An arginine on a strand of the target, the ribonuclease P protein component from Candidatus Yanofskybacteria, reaches between the heavy and light chains of an antibody Fv and touches both. Every structure and binding outcome here is a computed prediction, and none comes from an assay.

Target: MALPVSHRLQKELDFKNTLKTGRTVRGDFLFLKFLPKTGISRFGISVTMKVSKKATVRNRIRRILSEIIRINVLPKVGGYDTVVVVIRNGLQDIGRMEQDLVRAFQQAGII

Starting antibody: VH: QVQLQESGPGLVAPSQSLSITCTVSGFSLTDYAVNWVRQPPGKGLEWLGMIWGQGRTAYNSALKSRLSISKDNSKSQVFLKMNSLHTDDTARYYCAREEYDAFDYWGQGTTLTVSS VL: DIVLTQSPASLSASVGETVTITCRASGNIGWILAWYQQKQGKSPQLLVYSASKLADGVPSRFSGSGSGTQYSLKINSLQPEDFGSYYCQHNYGFSSTFGGGTKLEIK

In silico complex, binder last:
């Protein structure tokens, strides 16, 4: 199940602004750019061809991370724009990628 | 043209409180975080804390119990308050704008002396 | 908290020499590291951000490098205006830390 539309960073400008003025927390597979905002929290996920040239792999990573955010982060957080930037393919160890994402949100104080 | 300028009392007695104002121009406080940094005479830089465009704050953990950062977006001002001053708080105090995880513009700084 | 250990604390060099200043982080900060120059009596000025990107107006004789826990600032062919203090810095999560500084003096 994907994130509800209201919790997605959809506009390119909002995405770029979060990358520019947000702060960073890093894990093994990814890092977060996070920016406090008024209103409900929104999330974007960036997976580039540097992580995988196969669109099917990149889309699968996006779906997995979106679901982890929906289940573990969204119920506990309000007032942030966050971009998850994937830096390494975690499909061979999804459990470790999940732990990495949750820990990054905890380090940012978002959850 | 981005500018930041600090102003403060100059001289304060121990145990009292400090209030320093950072006045900015050329950008909006709703768009950028502002950070506070101090430098004791002849020593290095020490980060004190920050305020985000939305108003959330973060502080140096060693100083957190004594610090308060706030702002007035309409006046383009950021405020640093520090309680329970002692002579070790003598320093030059700077405010700086943050972009791309770095401080791209700094004020000239204002000197605080804590002395009896 | 991540501690930045900067070395050397002071360095003497002549105009025209090449120098390297190092910054070691107590934990992996990726590339989230900046370098600042501070001349006597002046405010710090940003030289490098994201470990290796030059700030606007910074001469190309300056270069930053590194990743993970180890970073360096290299100054090729020193000029008289390069003497002063240099600081590394990270902005990780909700905290920031400066290195202890390096004073670069004319020999």
């Amino acid at each position: 199940m994907a994130l509800p539309v209201s919790h997605r960073l959809q506009k390119e400008l909002d995405f770029k602004n979060t990358l520019k003025t947000g702060r960073t927390v890093r894990g093994d597979f990814l890092f977060l750019k996070f920016l406090p905002k008024t209103g409900i929290s929104r999330f974007g996920i960036s997976v580039t061809m540097k992580v995988s040239k196969k669109a099917t792999v990149r889309n699968r990573i996006r779906r997995i991370l979106s679901e982890i955010i929906r289940i573990n982060v969204l119920p506990k957080v309000g007032g942030y724009d966050t971009v998850v930037v994937v830096i390494r393919n975690g499909l061979q160890d999804i459990g470790r990628m999940e732990q990495d994402l949750v820990r990054a949100f905890q380090q940012a104080g978002i959850i | 043209q981005v500018q930041l300028q600090e102003s403060g009392p100059g001289l304060v007695a121990p145990s009292q409180s400090l209030s320093i104002t950072c006045t900015v121009s050329g950008f909006s406080l709703t768009d950028y975080a502002v950070n506070w940094v101090r430098q004791p005479p002849g020593k290095g830089l020490e980060w004190l804390g920050m305020i985000w465009g939305q108003g959330r704050t973060a502080y140096n953990s060693a100083l957190k119990s004594r610090l308060s950062i706030s702002k007035d977006n309409s006046k383009s001002q950021v405020f640093l308050k520090m309680n329970s001053l002692h002579t070790d708080d003598t320093a030059r105090y700077y405010c700086a704008r943050e972009e791309y995880d770095a401080f791209d513009y700094w004020g000239q700084g204002t000197t605080l002396t804590v002395s009896s | 908290d991540i501690v930045l250990t900067q070395s050397p604390a002071s360095l003497s060099a002549s105009v025209g020499e090449t120098v390297t200043i190092t910054c070691r982080a107590s934990g992996n900060i990726g590339w989230i590291l900046a370098w600042y120059q501070q001349k006597q009596g002046k405010s710090p000025q940003l030289l490098v951000y994201s470990a290796s990107k030059l700030a606007d107006g910074v001469p190309s004789r300056f270069s930053g490098s590194g990743s993970g826990t180890q970073y360096s600032l290299k100054i090729n062919s020193l000029q008289p205006e390069d003497f002063g203090s240099y600081y590394c810095q990270h902005n990780y999560g909700f905290s920031s830390t400066f290195g202890g500084g390096t004073k670069l003096e004319i020999k």

Numbering runs sequentially along each chain. Antibody residues are marked heavy or light; all others, including that arginine, Arg23, are the target's. Each mutant is built from and compared with the parent, the best design so far.

## Mutant 1

Problem: Heavy Tyr100 rests against Lys20 and shares a backbone hydrogen bond with it, while light Asn28 grazes Arg26. What follows from changing heavy tyrosine 100 to tryptophan and light asparagine 28 to valine?

Solution: Predicted binding is unchanged, and the parent stays. Tryptophan keeps the old contacts and reaches Leu19, while valine makes no lasting contact. Heavy Trp52 loses some packing, possibly offsetting any gain.

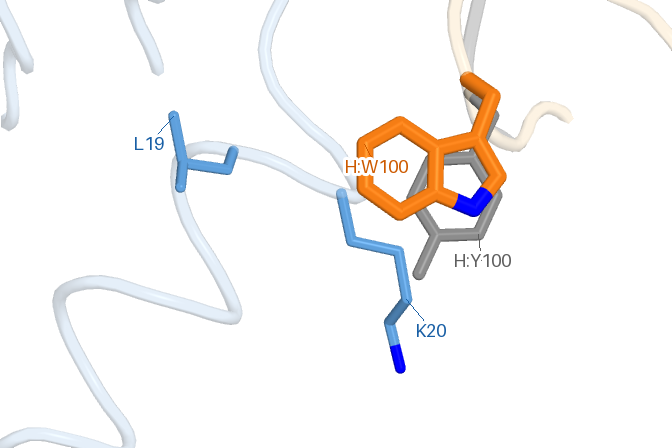
Heavy tyrosine 100 to tryptophan beside Leu19 and Lys20, with the old side chain gray, the new orange and the target blue. The close-ups each come from a single predicted structure, whose polar contacts are dashed; the text follows the consensus of the predictions, so the two can differ.

## Mutant 2

Problem: Heavy Met50 lies against Arg23, light Asn91 and Ser96 hydrogen-bond to it, and light Phe94 covers Phe34 and Ala108. What happens on changing heavy methionine 50 to tyrosine, light asparagine 91 to threonine, light phenylalanine 94 to methionine and light serine 96 to aspartate?

Solution: The mutant is set aside with reduced predicted binding. Aspartate forms a salt bridge with Arg23, and tyrosine and threonine touch it too, but threonine lacks the old hydrogen bond and methionine misses Ala108. These losses may outweigh the new charge pair.

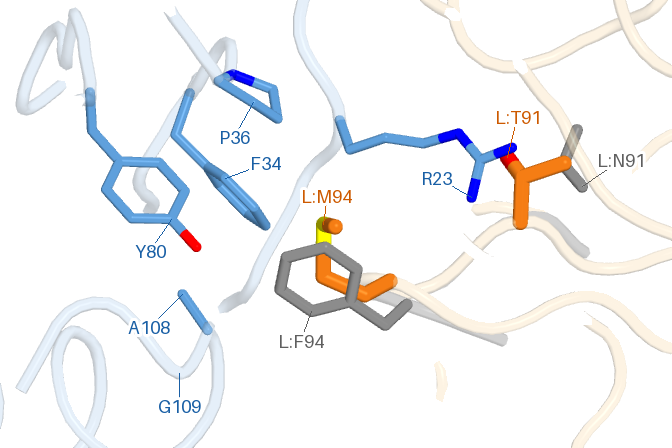
Light phenylalanine 94 to methionine and asparagine 91 to threonine, with Arg23, Phe34 and Ala108.

## Mutant 3

Problem: Heavy Asp31 only brushes Thr21, and light Ser96 hydrogen-bonds to Arg23. How does the design fare with heavy aspartate 31 to threonine and light serine 96 to arginine?

Solution: Predicted binding is greatly reduced, and no reliable complex emerges. A long, positive side chain beside Arg23 could crowd and repel it, though neither change is tested alone.

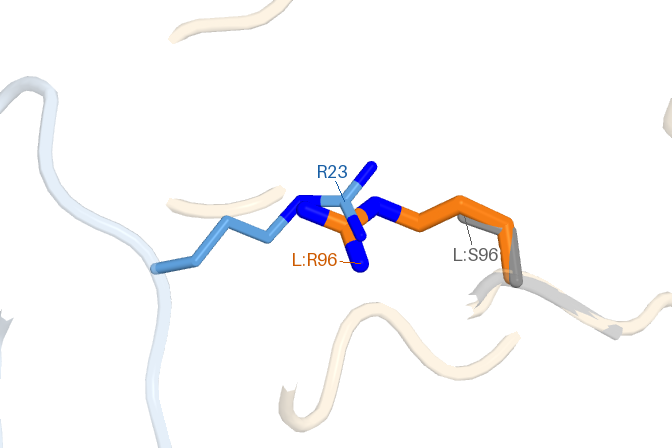
Light serine 96 to arginine near Arg23, overlaid on the parent's pose.

## Mutant 4

Problem: Heavy Trp52 spans Gly22, Arg23 and Phe34 through Pro36. Heavy Glu99 touches Lys20, light Trp31 touches Phe31, and the light Gly93 backbone bonds to Arg23 and Thr24. What comes of heavy tryptophan 52 to serine, heavy glutamate 99 to lysine, light tryptophan 31 to serine and light glycine 93 to leucine?

Solution: The antibody can no longer be placed confidently, and predicted binding is much reduced. Removing large rings and putting lysine near Lys20 are both plausible causes.

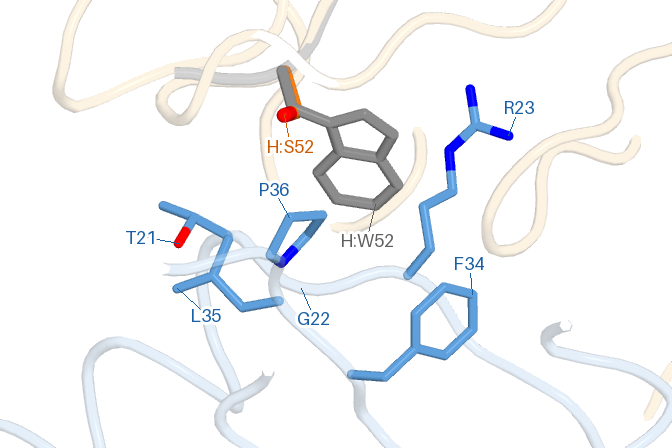
Heavy tryptophan 52 to serine, overlaid on the parent's pose near Gly22, Arg23, Phe34 and Pro36.

## Mutant 5

Problem: Heavy Tyr100 meets Lys20 through both packing and backbone, and light Asn28 skims Arg26. What is the effect of heavy tyrosine 100 to aspartate with light asparagine 28 to glutamate?

Solution: With predicted binding essentially unchanged, the parent stands. Aspartate loses the packing but keeps the backbone bond, and glutamate finds no stable partner. Tyrosine, tryptophan and aspartate all make that bond, which probably explains this position's tolerance.

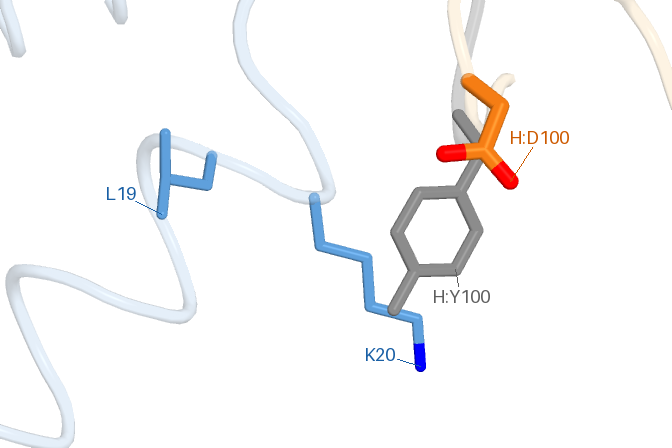
Heavy tyrosine 100 to aspartate, with Leu19 and Lys20.

## Mutant 6

Problem: Heavy Gln54 lies along Pro36 and Lys37. What does heavy glutamine 54 to asparagine do?

Solution: Predicted binding is unchanged, so the change is not kept. The shorter amide reaches the same residues, suggesting that the extra length matters little.

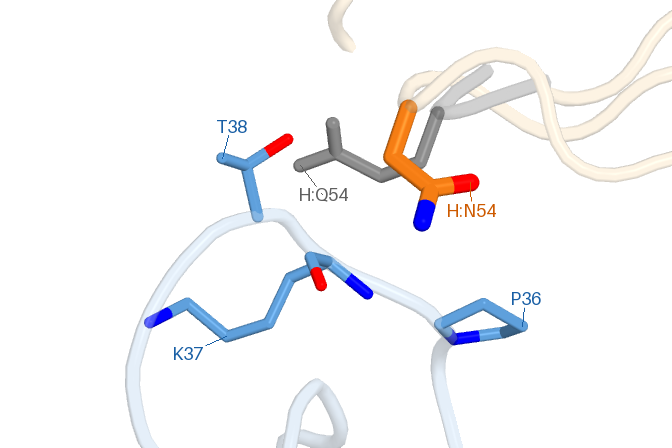
Heavy glutamine 54 to asparagine beside Pro36, Lys37 and Thr38.

## Mutant 7

Problem: Light Gly93 hydrogen-bonds through its backbone to Arg23 and the Thr24 backbone. What results from light glycine 93 to alanine?

Solution: Predicted binding is improved, and this mutant becomes the parent. The backbone bonds survive, and the new methyl group meets Phe34. It likely fills a small hydrophobic gap and may also steady the loop.

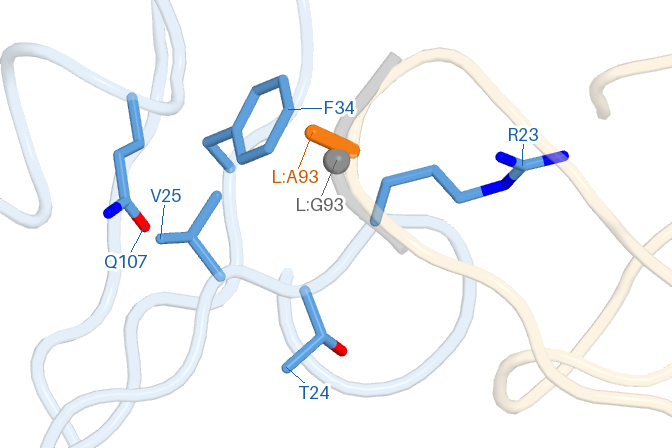
Light glycine 93 to alanine, with Arg23, Thr24, Val25 and Phe34.

## Mutant 8

Problem: Light Gly30 makes only glancing contact with Arg26. How does light glycine 30 to alanine fare?

Solution: The parent is retained, as predicted binding is unchanged. Alanine does settle against Arg26, but a methyl beside a flexible, charged side chain probably buries little surface.

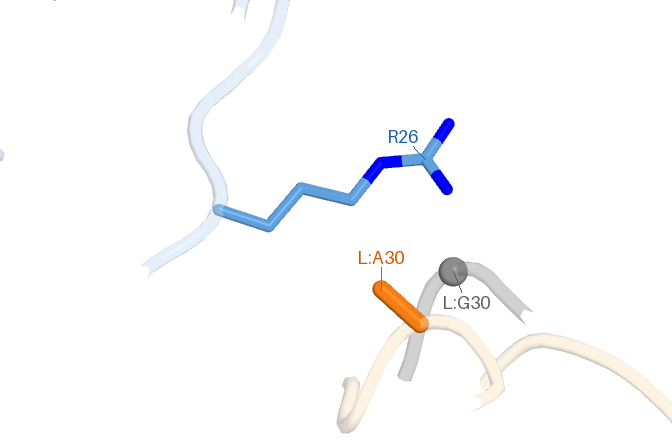
Light glycine 30 to alanine beside Arg26.

## Mutant 9

Problem: Heavy Gln54 touches Pro36 and Lys37, and heavy Arg56 touches Pro36 and hydrogen-bonds to Tyr80. Heavy Glu98 forms a salt bridge with Arg23, and light Phe94 covers Phe34 and Ala108. What follows from heavy glutamine 54 to aspartate, heavy arginine 56 to aspartate, heavy glutamate 98 to glycine and light phenylalanine 94 to aspartate?

Solution: Predicted binding is sharply reduced, leaving no trustworthy structure. Losing the salt bridge could be responsible, as could placing charges against nonpolar surfaces.

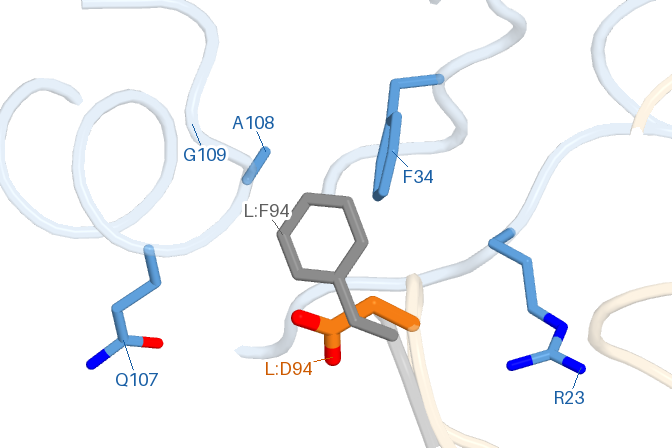
Light phenylalanine 94 to aspartate, overlaid on the parent's pose near Arg23, Phe34 and Ala108.

## Mutant 10

Problem: Heavy Arg56 meets Pro36 and Tyr80, and light Phe94 meets Phe34 and Ala108. What happens with heavy arginine 56 to lysine and light phenylalanine 94 to asparagine?

Solution: Both changes carry forward, because predicted binding is improved. Lysine keeps Pro36 but drops the Tyr80 bond. Asparagine still touches Phe34 and hydrogen-bonds to the Ala108 backbone, while light Ala93 loses its Phe34 contact. The new bond may help, but neither change can be credited separately.

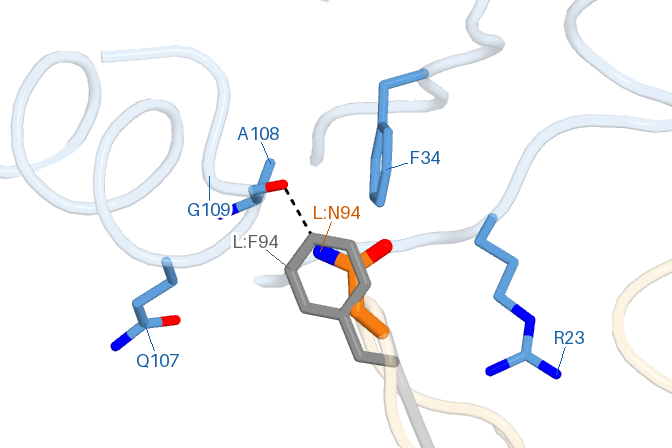
Light phenylalanine 94 to asparagine, with Phe34, Gln107 and Ala108.

## Mutant 11

Problem: Heavy Asp101 hydrogen-bonds to Thr24 and forms a salt bridge with Lys33, while heavy Asp104 has no regular target contact. Light Gly30 grazes Arg26, and the light Ala93 backbone bonds to Arg23 and Thr24. What comes of heavy aspartate 101 to glutamate, heavy aspartate 104 to alanine, light glycine 30 to alanine and light alanine 93 to valine?

Solution: Predicted binding is improved again, making this the parent. Glutamate keeps the old bonds, adds one to the Thr24 backbone and lies against Arg23. Valine keeps its backbone bonds and reaches Val25 and Phe34. Light Ala30 touches Arg26, and heavy Ala104 makes no steady contact. Glutamate's reach and valine's bulk are plausible contributors, although neither is isolated.

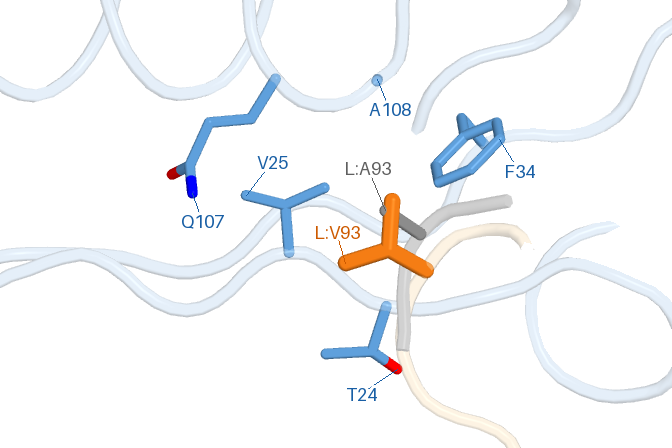
Light alanine 93 to valine, with Thr24, Val25 and Phe34.

## Mutant 12

Problem: Heavy Gln54 touches Pro36 and Lys37, and light Trp31 now covers Thr24, Arg26 and Phe31. What is the effect of heavy glutamine 54 to phenylalanine and light tryptophan 31 to phenylalanine?

Solution: Predicted binding is reduced, so the parent stays. Heavy Phe54 trades Pro36 for Thr38, light Phe31 has no lasting target contact, and light Val93 loses its backbone bond with Thr24. The smaller light-chain ring may be unable to span the patch.

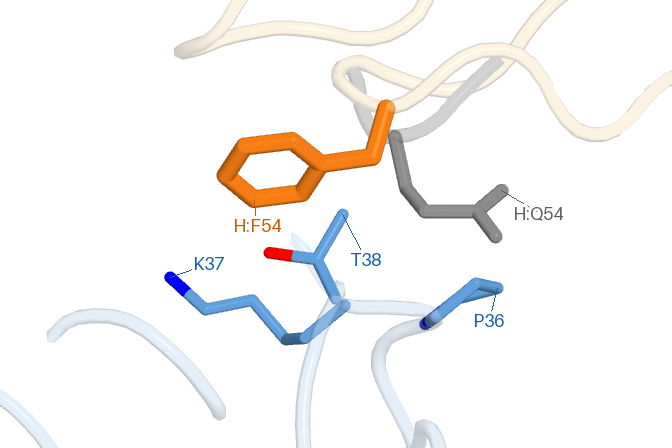
Heavy glutamine 54 to phenylalanine near Pro36, Lys37 and Thr38.

## Mutant 13

Problem: Heavy Glu101 touches Arg23, hydrogen-bonds to Thr24 and pairs with Lys33. What does heavy glutamate 101 to glutamine do?

Solution: This lone change leaves predicted binding greatly reduced and the pose uncertain. Glutamine has nearly the same shape but no charge, so the salt bridge with Lys33, which aspartate also makes, is probably crucial.

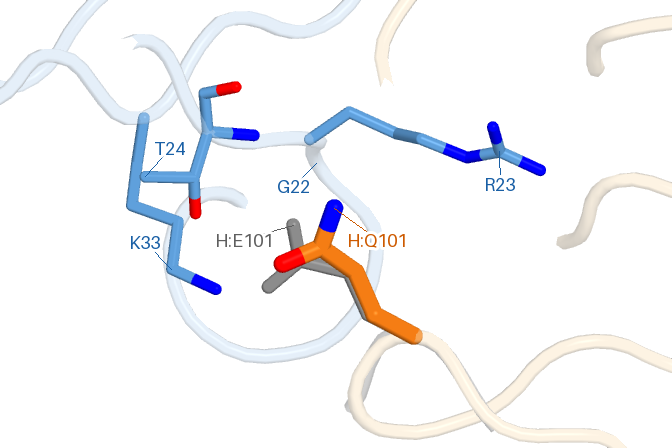
Heavy glutamate 101 to glutamine, overlaid on the parent's pose near Arg23, Thr24 and Lys33.

## Mutant 14

Problem: Light Ser95 hydrogen-bonds to Arg23 through its backbone. What results from light serine 95 to glycine?

Solution: Predicted binding is unchanged, and serine stays. Glycine makes the same bond, so the side chain appears dispensable.

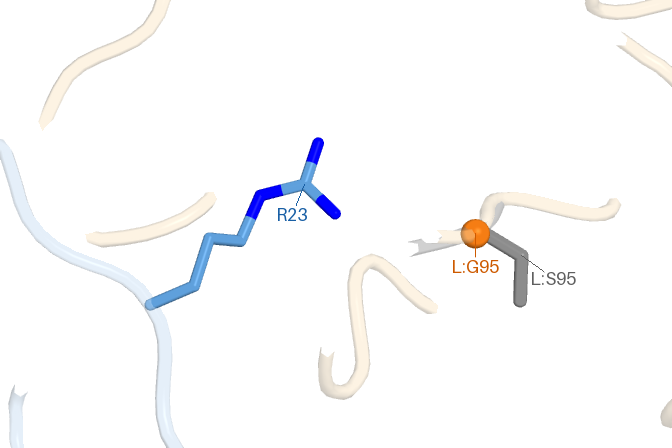
Light serine 95 to glycine beside Arg23.

## Mutant 15

Problem: Heavy Asn35 now only skims Arg23, and heavy Gln54 rests on Pro36 and Lys37. What follows from heavy asparagine 35 to tyrosine and heavy glutamine 54 to tryptophan?

Solution: Predicted binding is reduced by a wide margin. Tyrosine hydrogen-bonds to Arg23 and tryptophan keeps the old contacts, but heavy Met50 loses Arg23, heavy Trp52 loses Gly22, and heavy Tyr32 loses its bond to Lys20. The added bulk may displace these neighbors.

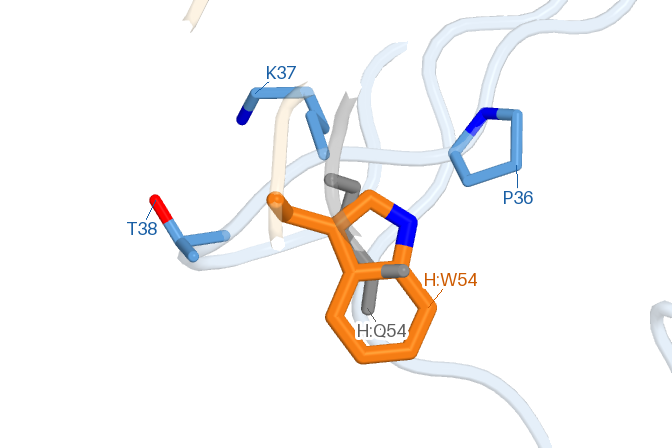
Heavy glutamine 54 to tryptophan, with Pro36, Lys37 and Thr38.

## What the target wants

The best design is mutant 11, with predicted binding greatly improved over the start. It carries heavy Lys56, Glu101 and Ala104, and light Ala30, Val93 and Asn94.

Final antibody: VH: QVQLQESGPGLVAPSQSLSITCTVSGFSLTDYAVNWVRQPPGKGLEWLGMIWGQGKTAYNSALKSRLSISKDNSKSQVFLKMNSLHTDDTARYYCAREEYEAFAYWGQGTTLTVSS VL: DIVLTQSPASLSASVGETVTITCRASGNIAWILAWYQQKQGKSPQLLVYSASKLADGVPSRFSGSGSGTQYSLKINSLQPEDFGSYYCQHNYVNSSTFGGGTKLEIK

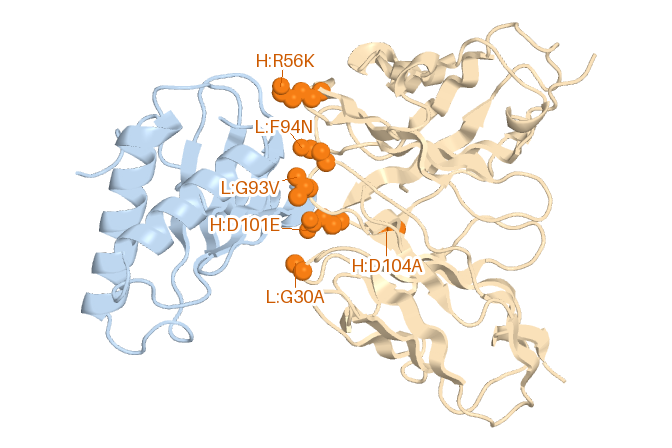
The final complex, with the target pale blue, the antibody pale orange and the changed side chains as orange spheres.

The predictions favor an acid at heavy 101, facing Lys33 and Thr24, and a small hydrophobic side chain at light 93, reaching toward Val25 and Phe34 while its backbone bonds to Arg23 and Thr24. The best model also holds Arg23 with heavy Glu98 and Met50, and keeps broad tryptophan contacts at heavy 52 and light 31, though none of these is tested alone. Heavy 100 and light 95 appear to work mainly through their backbones, and either amide suits heavy 54.

Above all, the predictions argue against neutralizing heavy 101. With less certainty, since the changes come in groups, they discourage extra bulk or positive charge around Arg23, aromatic rings at heavy 54, and smaller replacements for heavy Trp52 or light Trp31.